The binder covers a largely apolar surface of a polyketide cyclase from Nocardioidaceae, formed by a leucine-rich helical stretch and the strands and loop beside it. Every structure and every gain or loss in binding described here is a computational prediction, with no measurement behind it.

Target: MPSITRTFATTASPEAAHAYLADFRNAAEWDPGTVTCERTGGDGGVGTTYRNVSSFLGRTVELTYEATQVDAPRHVHLHGTGPSFEGDDIFEVAPATGGSRVVYTARMEFSGLSRLAAPLVQAYLPLLASKTIDQLRACLDRQAG

Starting design, a 70-residue minibinder: SMSEKEVEEAAERMVRAVEEKGFSPEEAEEAERGVRKGGLISDRLLRAFLKRLARRNPKYRSVLESFERD

Here is the predicted structure of the unmutated complex.
Amino acid sequence: MPSITRTFATTASPEAAHAYLADFRNAAEWDPGTVTCERTGGDGGVGTTYRNVSSFLGRTVELTYEATQVDAPRHVHLHGTGPSFEGDDIFEVAPATGGSRVVYTARMEFSGLSRLAAPLVQAYLPLLASKTIDQLRACLDRQAG
Amino acid sequence: SMSEKEVEEAAERMVRAVEEKGFSPEEAEEAERGVRKGGLISDRLLRAFLKRLARRNPKYRSVLESFERD
């Protein structure tokens, strides 16, 4: 299963960082691959659902996300599903000097992927991750009060 | 969407993956068809990948030609 984990610092407090990350509508702001993300059910806690329109490898896809864990200020887990996709966005937040330390894990599984297509996707992931982390950190730093 | 620079970097990484795995031209053609049918990789990125692959490894020219016939 393709996955990537990145650790970075932000000037946002753990509470501010967690609140921003837990509201997955904000993915339209921090994730360069997300076109829109709208809440479709719930109030922001566990079980909250979102309709997410994303661009991945040059294709636009519609995904459903569900918040499976929202444990302020330490942890957020969003589980995404689509016709040929299943994935997870996992954020761990801890206090650190000057703000917070964030660990972001993204996991993805594409159904129907040939044994030859999977290595191509894995080769692309580090590029996608680098761009996403730069934007995410910038967005989180704006939450610093 | 991807910038031209991002497309070229992704294409390079994909070419290296094919070279490391040692796929036959037939295997590469099957992979190309599967990826295109599944919609996982845009035609723009796939074309950049195949052009780079074929330029660096002439045995894959048939895969590029097959893609371009569509």
């Amino acid at each position: 299963m393709p996955s990537i984990t990145r650790t970075f610092a932000t000037t946002a407090s753990p509470e501010a960082a967690h609140a921003y990350l837990a509201d997955f509508r904000n993915a339209a702001e921090w994730d360069p691959g997300t076109v829109t993300c709208e809440r479709t059910g719930g109030d922001g806690g566990v079980g909250t659902t979102y309709r997410n329109v994303s661009s991945f490898l040059g294709r636009t896809v519609e995904l459903t996300y569900e918040a499976t864990q929202v444990d302020a200020p330490r942890h957020v887990h969003l589980h995404g599903t689509g016709p040929s996709f299943e994935g997870d966005d996992i954020f761990e937040v801890a206090p650190a000097t000057g703000g917070s330390r964030v660990v972001y894990t993204a996991r993805m599984e594409f159904s129907g992927l040939s044994r030859l297509a999977a290595p191509l996707v894995q080769a692309y992931l580090p590029l996608l991750a680098s761009k996403t982390i730069d934007q995410l950190r910038a967005c989180l730093d704006r939450q610093a009060g | 969407s991807m910038s031209e620079k991002e497309v070229e970097e992704a294409a390079e990484r994909m070419v290296r993956a094919v070279e490391e795995k040692g796929f036959s031209p037939e295997e590469a053609e099957e992979a190309e068809r599967g990826v295109r049918k599944g919609g996982l990789i845009s035609d723009r990125l796939l074309r950049a990948f195949l052009k780079r692959l074929a330029r660096r490894n002439p045995k894959y020219r048939s895969v590029l030609e097959s893609f371009e016939r569509d």

Each round mutates the parent, meaning the best design so far, and is compared with it.

Round 1 changes alanine 10 to asparagine and phenylalanine 23 to leucine, and ranks worse. In the parent, Ala10 in helix 1 rests against target Tyr124, and loop residue Phe23 lies on target Leu116. The variant cannot be placed reliably, so either the added polarity or the lost ring could be responsible.

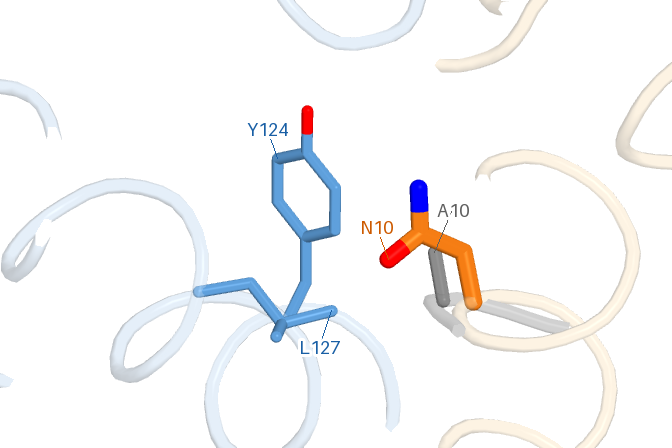
Alanine 10 to asparagine near target Tyr124 and Leu127, with the old side chain gray, the new one orange and target residues blue. Here and below, any dashes link polar atoms that lie close in one sampled model; the text counts only contacts that most of the models share.

In round 2, alanine 10 to isoleucine plus leucine 40 to lysine lowers predicted affinity. Binder Leu40 normally reaches from a loop to target Phe110 and Leu113. No dependable pose emerges, but a charge probably suits that greasy patch poorly, and isoleucine may crowd target Tyr124.

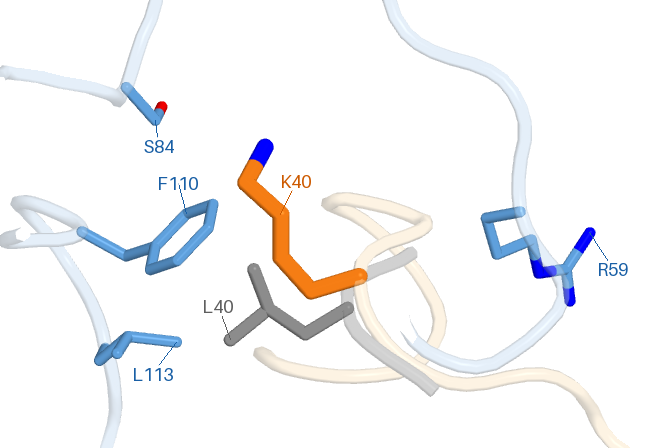
Leucine 40 to lysine, with target Arg59, Phe110 and Leu113.

Round 3, arginine 13 to phenylalanine, comes out behind in the prediction. The arginine extends from helix 1 across target Ala123 and Leu127. The new arrangement is uncertain, though a rigid ring may fit less easily there than a flexible chain.

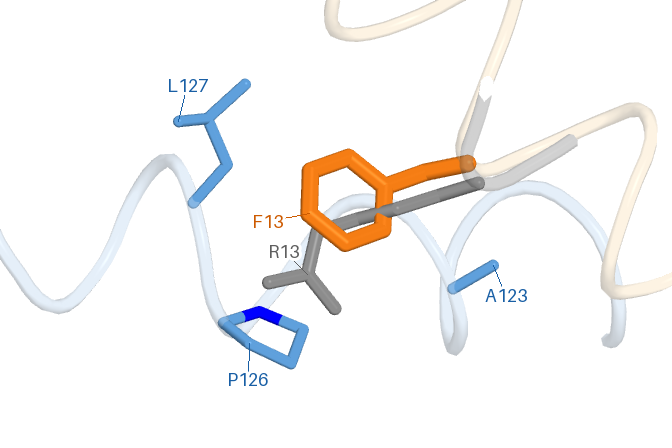
Arginine 13 to phenylalanine beside target Ala123, Pro126 and Leu127.

Round 4 takes methionine 14 to phenylalanine, and predicted affinity rises sharply. From helix 1, methionine touches target Leu120, whereas the ring also reaches Leu116 and Pro119, suggesting fuller coverage of this apolar patch. The binder shifts: its Met2 and Glu6 replace Glu9 and Arg13 against target Leu127, its Ser1 backbone hydrogen-bonds to target Lys131, and its Ala10 leaves target Tyr124. This variant becomes the parent.

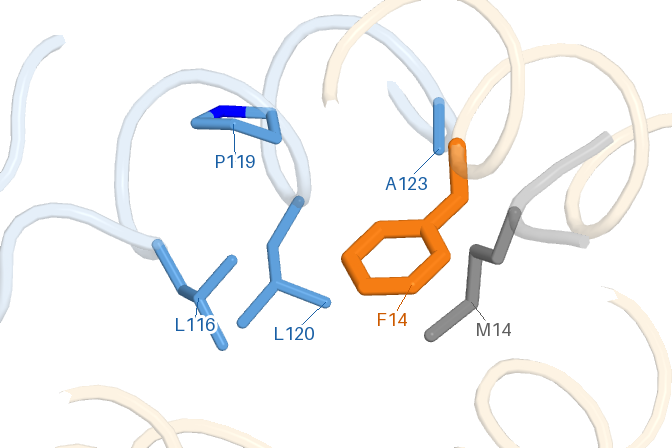
Methionine 14 to phenylalanine among target Leu116, Pro119, Leu120 and Ala123.

Round 5 pairs glutamate 6 to lysine with phenylalanine 49 to valine and ranks far worse. Binder Glu6 forms a salt bridge with target Lys131, while Phe49 in helix 3 sits on target Leu120. The variant has no trustworthy pose, but charge repulsion and lost apolar bulk are both plausible costs.

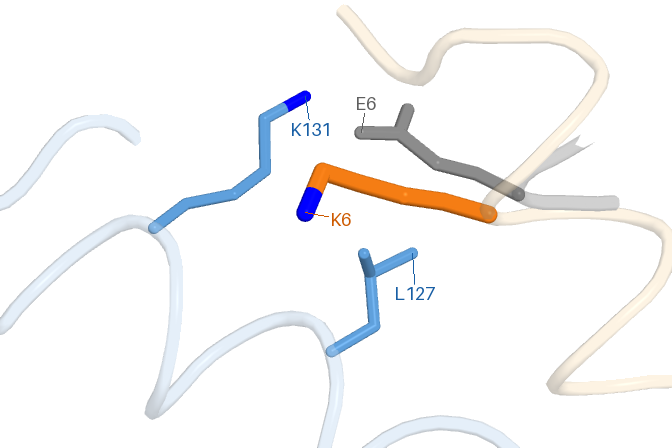
Glutamate 6 to lysine, overlaid on the parent's pose near target Leu127 and Lys131.

With alanine 31 to arginine and lysine 37 to glutamate, round 6 is more likely to bind, by the model. Both sites are in helix 2. Ala31 contacts target Leu116 and makes a backbone hydrogen bond to Ser114, whereas Arg31 only grazes Leu116. Lys37 has no consistent partner, and Glu37 just brushes target Leu113. These contacts do not explain the gain, which may come from another shift in pose: binder Met2 moves onto target Leu57 and Gly58, and binder Glu9 regains target Leu127. Both mutations carry forward.

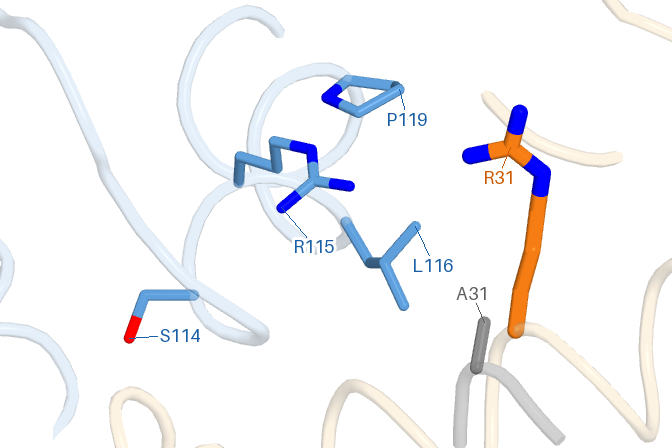
Alanine 31 to arginine, with target Ser114, Arg115, Leu116 and Pro119.

Round 7 combines alanine 10 to glutamate with phenylalanine 14 to tryptophan, and predicted affinity falls steeply. The parent's residues meet target Tyr124 and Leu120, respectively. With no reliable structure, one can only suspect a partly buried charge, an oversized ring, or both.

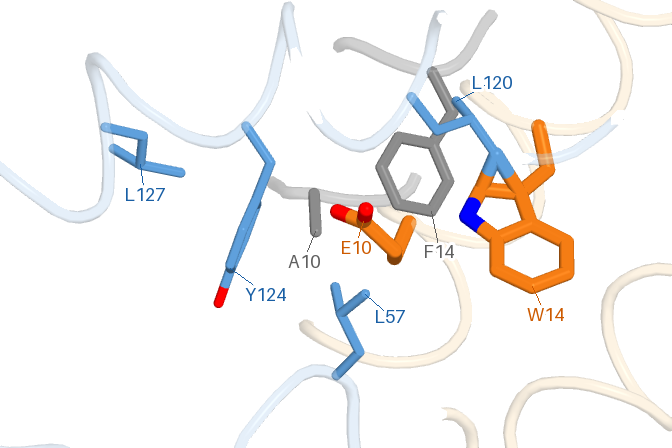
Alanine 10 to glutamate and phenylalanine 14 to tryptophan, near target Leu120 and Tyr124.

Round 8, lysine 21 to serine with glycine 34 to leucine, ranks far worse. Binder position 21 only skims target Pro119 with either side chain. In helix 2, Gly34 lightly touches target Leu113 and Leu116, and leucine settles against Leu116. Despite that added packing, binder Met2 loses target Leu57 and Gly58, and binder Ala10 loses target Tyr124, so a local gain may be costing contacts elsewhere.

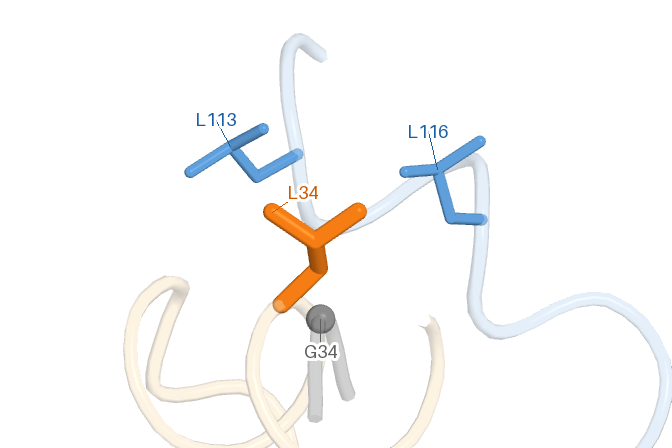
Glycine 34 to leucine beside target Leu113 and Leu116.

Phenylalanine 14 to leucine and isoleucine 41 to methionine put round 9 behind in the prediction. Binder Leu14 still reaches target Leu120. In the binder's loop, however, Ile41 spans target Leu57 and Leu120, while methionine keeps only Leu57. Either mutation could loosen the packing around Leu120.

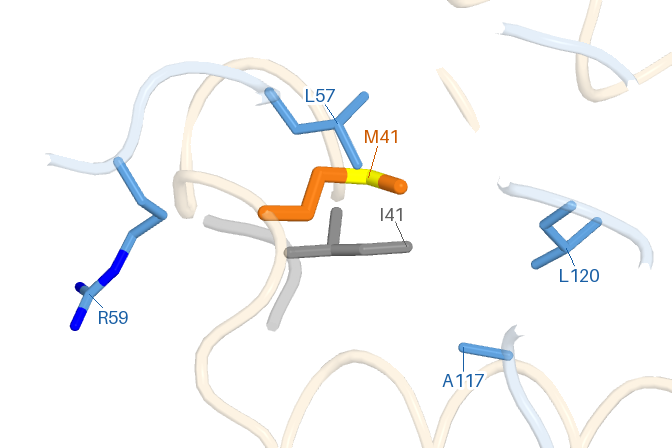
Isoleucine 41 to methionine, with target Leu57, Arg59, Ala117 and Leu120.

Round 10 makes isoleucine 41 to methionine alone, and it too ranks worse. Again the contact with target Leu120 disappears, and new ones elsewhere, such as binder Phe14 on target Tyr124, do not compensate. Isoleucine's branched shape seems better suited to bridging the two target leucines.

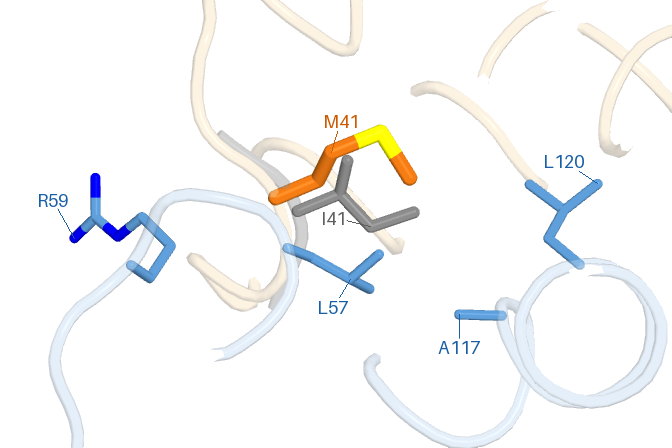
Isoleucine 41 to methionine as a single mutation, near target Leu57 and Leu120.

Round 11 changes glycine 34 to tyrosine and glutamate 37 to serine, leaving the design much less likely to bind, by the model. Both original residues lie at the edge of target Leu113, and their replacements cannot be located with confidence. A large ring may not fit where glycine allows a close approach.

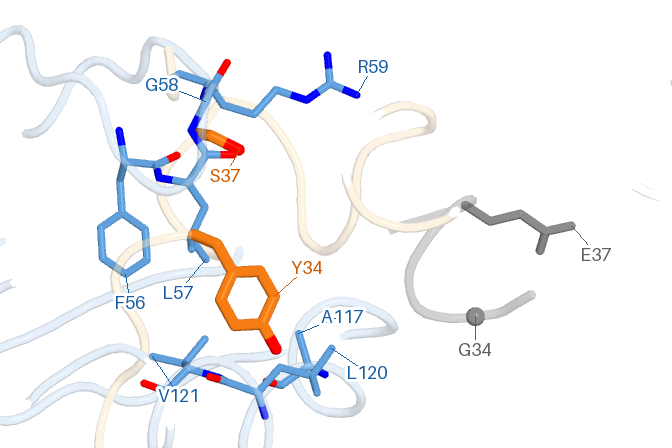
Glycine 34 to tyrosine and glutamate 37 to serine, overlaid on the parent's pose with target Leu57, Ala117 and Leu120.

In round 12, glutamate 6 to aspartate plus phenylalanine 49 to asparagine ranks far worse. No convincing complex is predicted. Aspartate keeps the charge but may be too short to pair with target Lys131, and polar asparagine is probably a poor substitute for a ring on target Leu120.

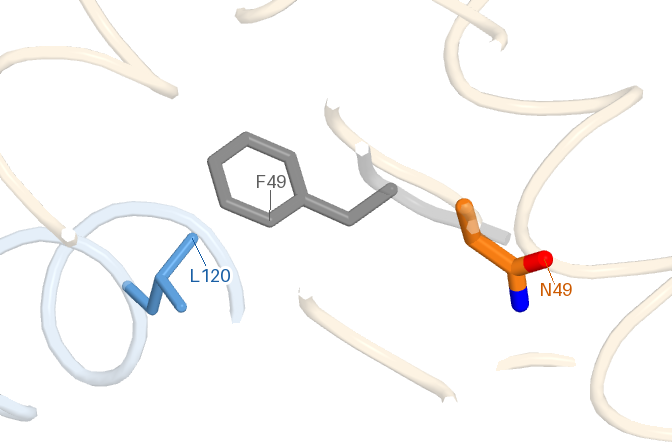
Phenylalanine 49 to asparagine beside target Leu120.

Round 13 brings phenylalanine 14 to leucine together with lysine 21 to phenylalanine, for a large fall in predicted affinity. This shrinks the side chain on target Leu120 and replaces a flexible charge near target Pro119 with a ring. The pose is unresolved, and the two effects cannot be separated.

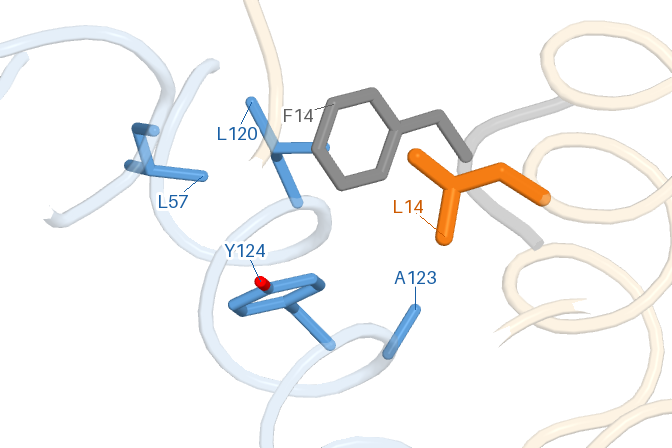
Phenylalanine 14 to leucine among target Leu57, Leu120, Ala123 and Tyr124.

Glutamate 9 to valine with glycine 34 to phenylalanine leaves round 14 far behind in the prediction. Binder Glu9 lies against target Leu127 in the parent, but the variant's contacts are uncertain. Valine is less favorable in a helix, and bulk at position 34 again accompanies a heavy loss, though never as a lone mutation.

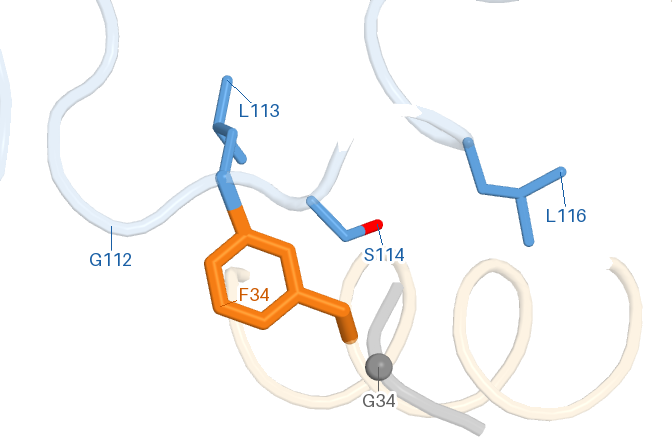
Glycine 34 to phenylalanine near target Leu113, Ser114 and Leu116.

Round 15, lysine 21 to tyrosine, ranks far worse. The lysine's marginal contact with target Pro119 does not explain so large an effect, and the variant gives no reliable pose. Since serine and phenylalanine here also appear in much poorer variants, lysine's charge or long, flexible chain may matter.

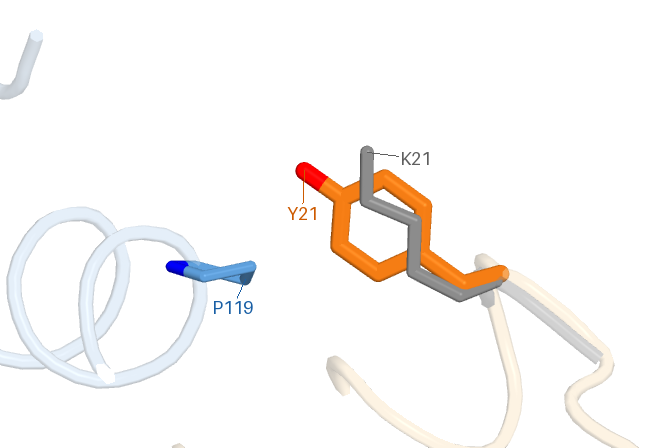
Lysine 21 to tyrosine, overlaid on the parent's pose beside target Pro119.

Round 16 changes alanine 10 to leucine, and predicted affinity falls. Leucine still meets target Tyr124, but binder Met2 loses target Leu57 and binder Arg13 loses target Ala123. The larger side chain may prop helix 1 away, which would also fit the losses in variants carrying asparagine, isoleucine or glutamate here.

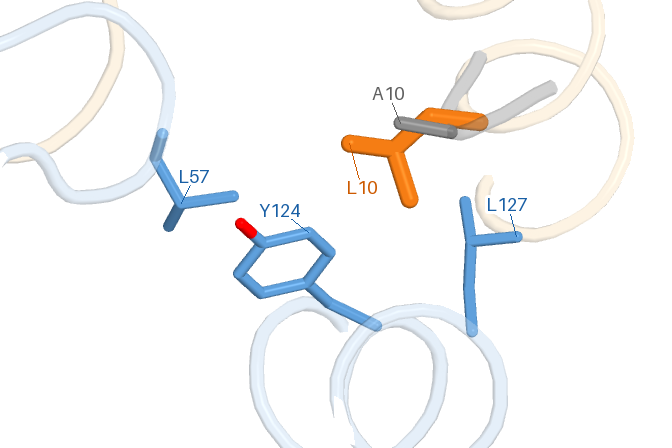
Alanine 10 to leucine, with target Leu57, Tyr124 and Leu127.

Round 17, arginine 13 to alanine with valine 35 to alanine, comes out ahead in the prediction. Arg13 lies across target Ala123 and Leu127, and Val35 in helix 2 against target Leu116 and Ala117, whereas the alanines make only glancing contacts. Meanwhile, binder Phe23 gains target Pro119, and binder Arg31 hydrogen-bonds to the backbone of target Leu116. Smaller side chains may let the helices seat more comfortably, although neither mutation can be credited alone. The pair joins the parent.

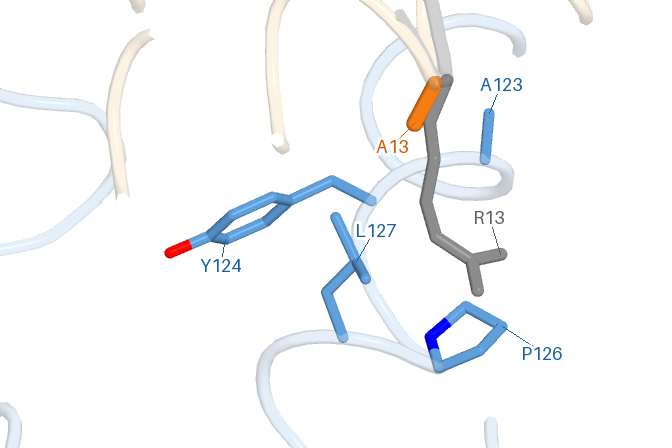
Arginine 13 to alanine near target Ala123, Tyr124, Pro126 and Leu127.

Round 18 takes alanine 13 to glycine and phenylalanine 23 to valine, and ranks far worse. Its placement is uncertain. Glycine may destabilize helix 1 opposite target Ala123 and Leu127, and valine may fall short of target Pro119, which the ring reaches.

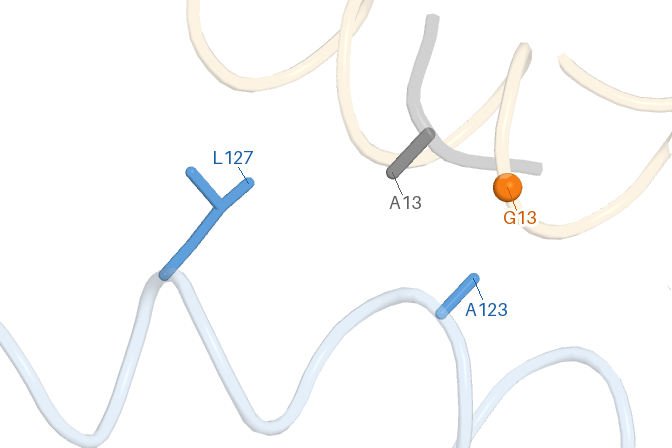
Alanine 13 to glycine beside target Ala123 and Leu127.

The best design overall is the round 17 variant, which ranks far better than the start and has a confidently predicted interface. It carries Ala13, Phe14, Arg31, Ala35 and Glu37.

Final design: SMSEKEVEEAAEAFVRAVEEKGFSPEEAEERERGAREGGLISDRLLRAFLKRLARRNPKYRSVLESFERD

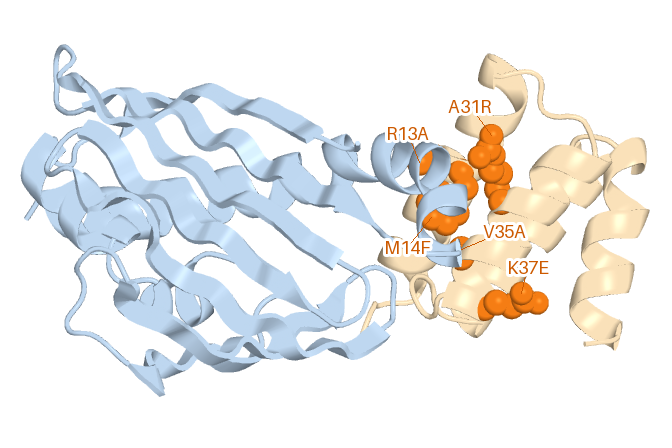
The final complex, with the target pale blue, the binder pale orange and the side chains that differ from the start as orange spheres.

The predictions favor a binder that surrounds target Leu120 with well-fitted apolar side chains: phenylalanine at 14 and 49, and isoleucine at 41, which also reaches target Leu57. Single mutations support the choices at 14 and 41, while 49 is changed only in pairs. In the binder's loop, Leu40 covers target Phe56 and Phe110, and Ser42 makes a backbone hydrogen bond with target Leu57. Binder Lys21, Phe23 and Arg31 gather around target Pro119, and binder Glu6 supplies a negative charge for target Lys131.

Elsewhere on the binder, the predictions favor small residues: alanine at 10 and, on evidence from paired mutations, alanine at 13 and 35 and glycine at 34. They argue against extra bulk at 10 and aromatic rings at 13 or 21 and, less certainly, against large residues at 34, a positive charge at 6 or 40, and giving up the rings at 23 and 49.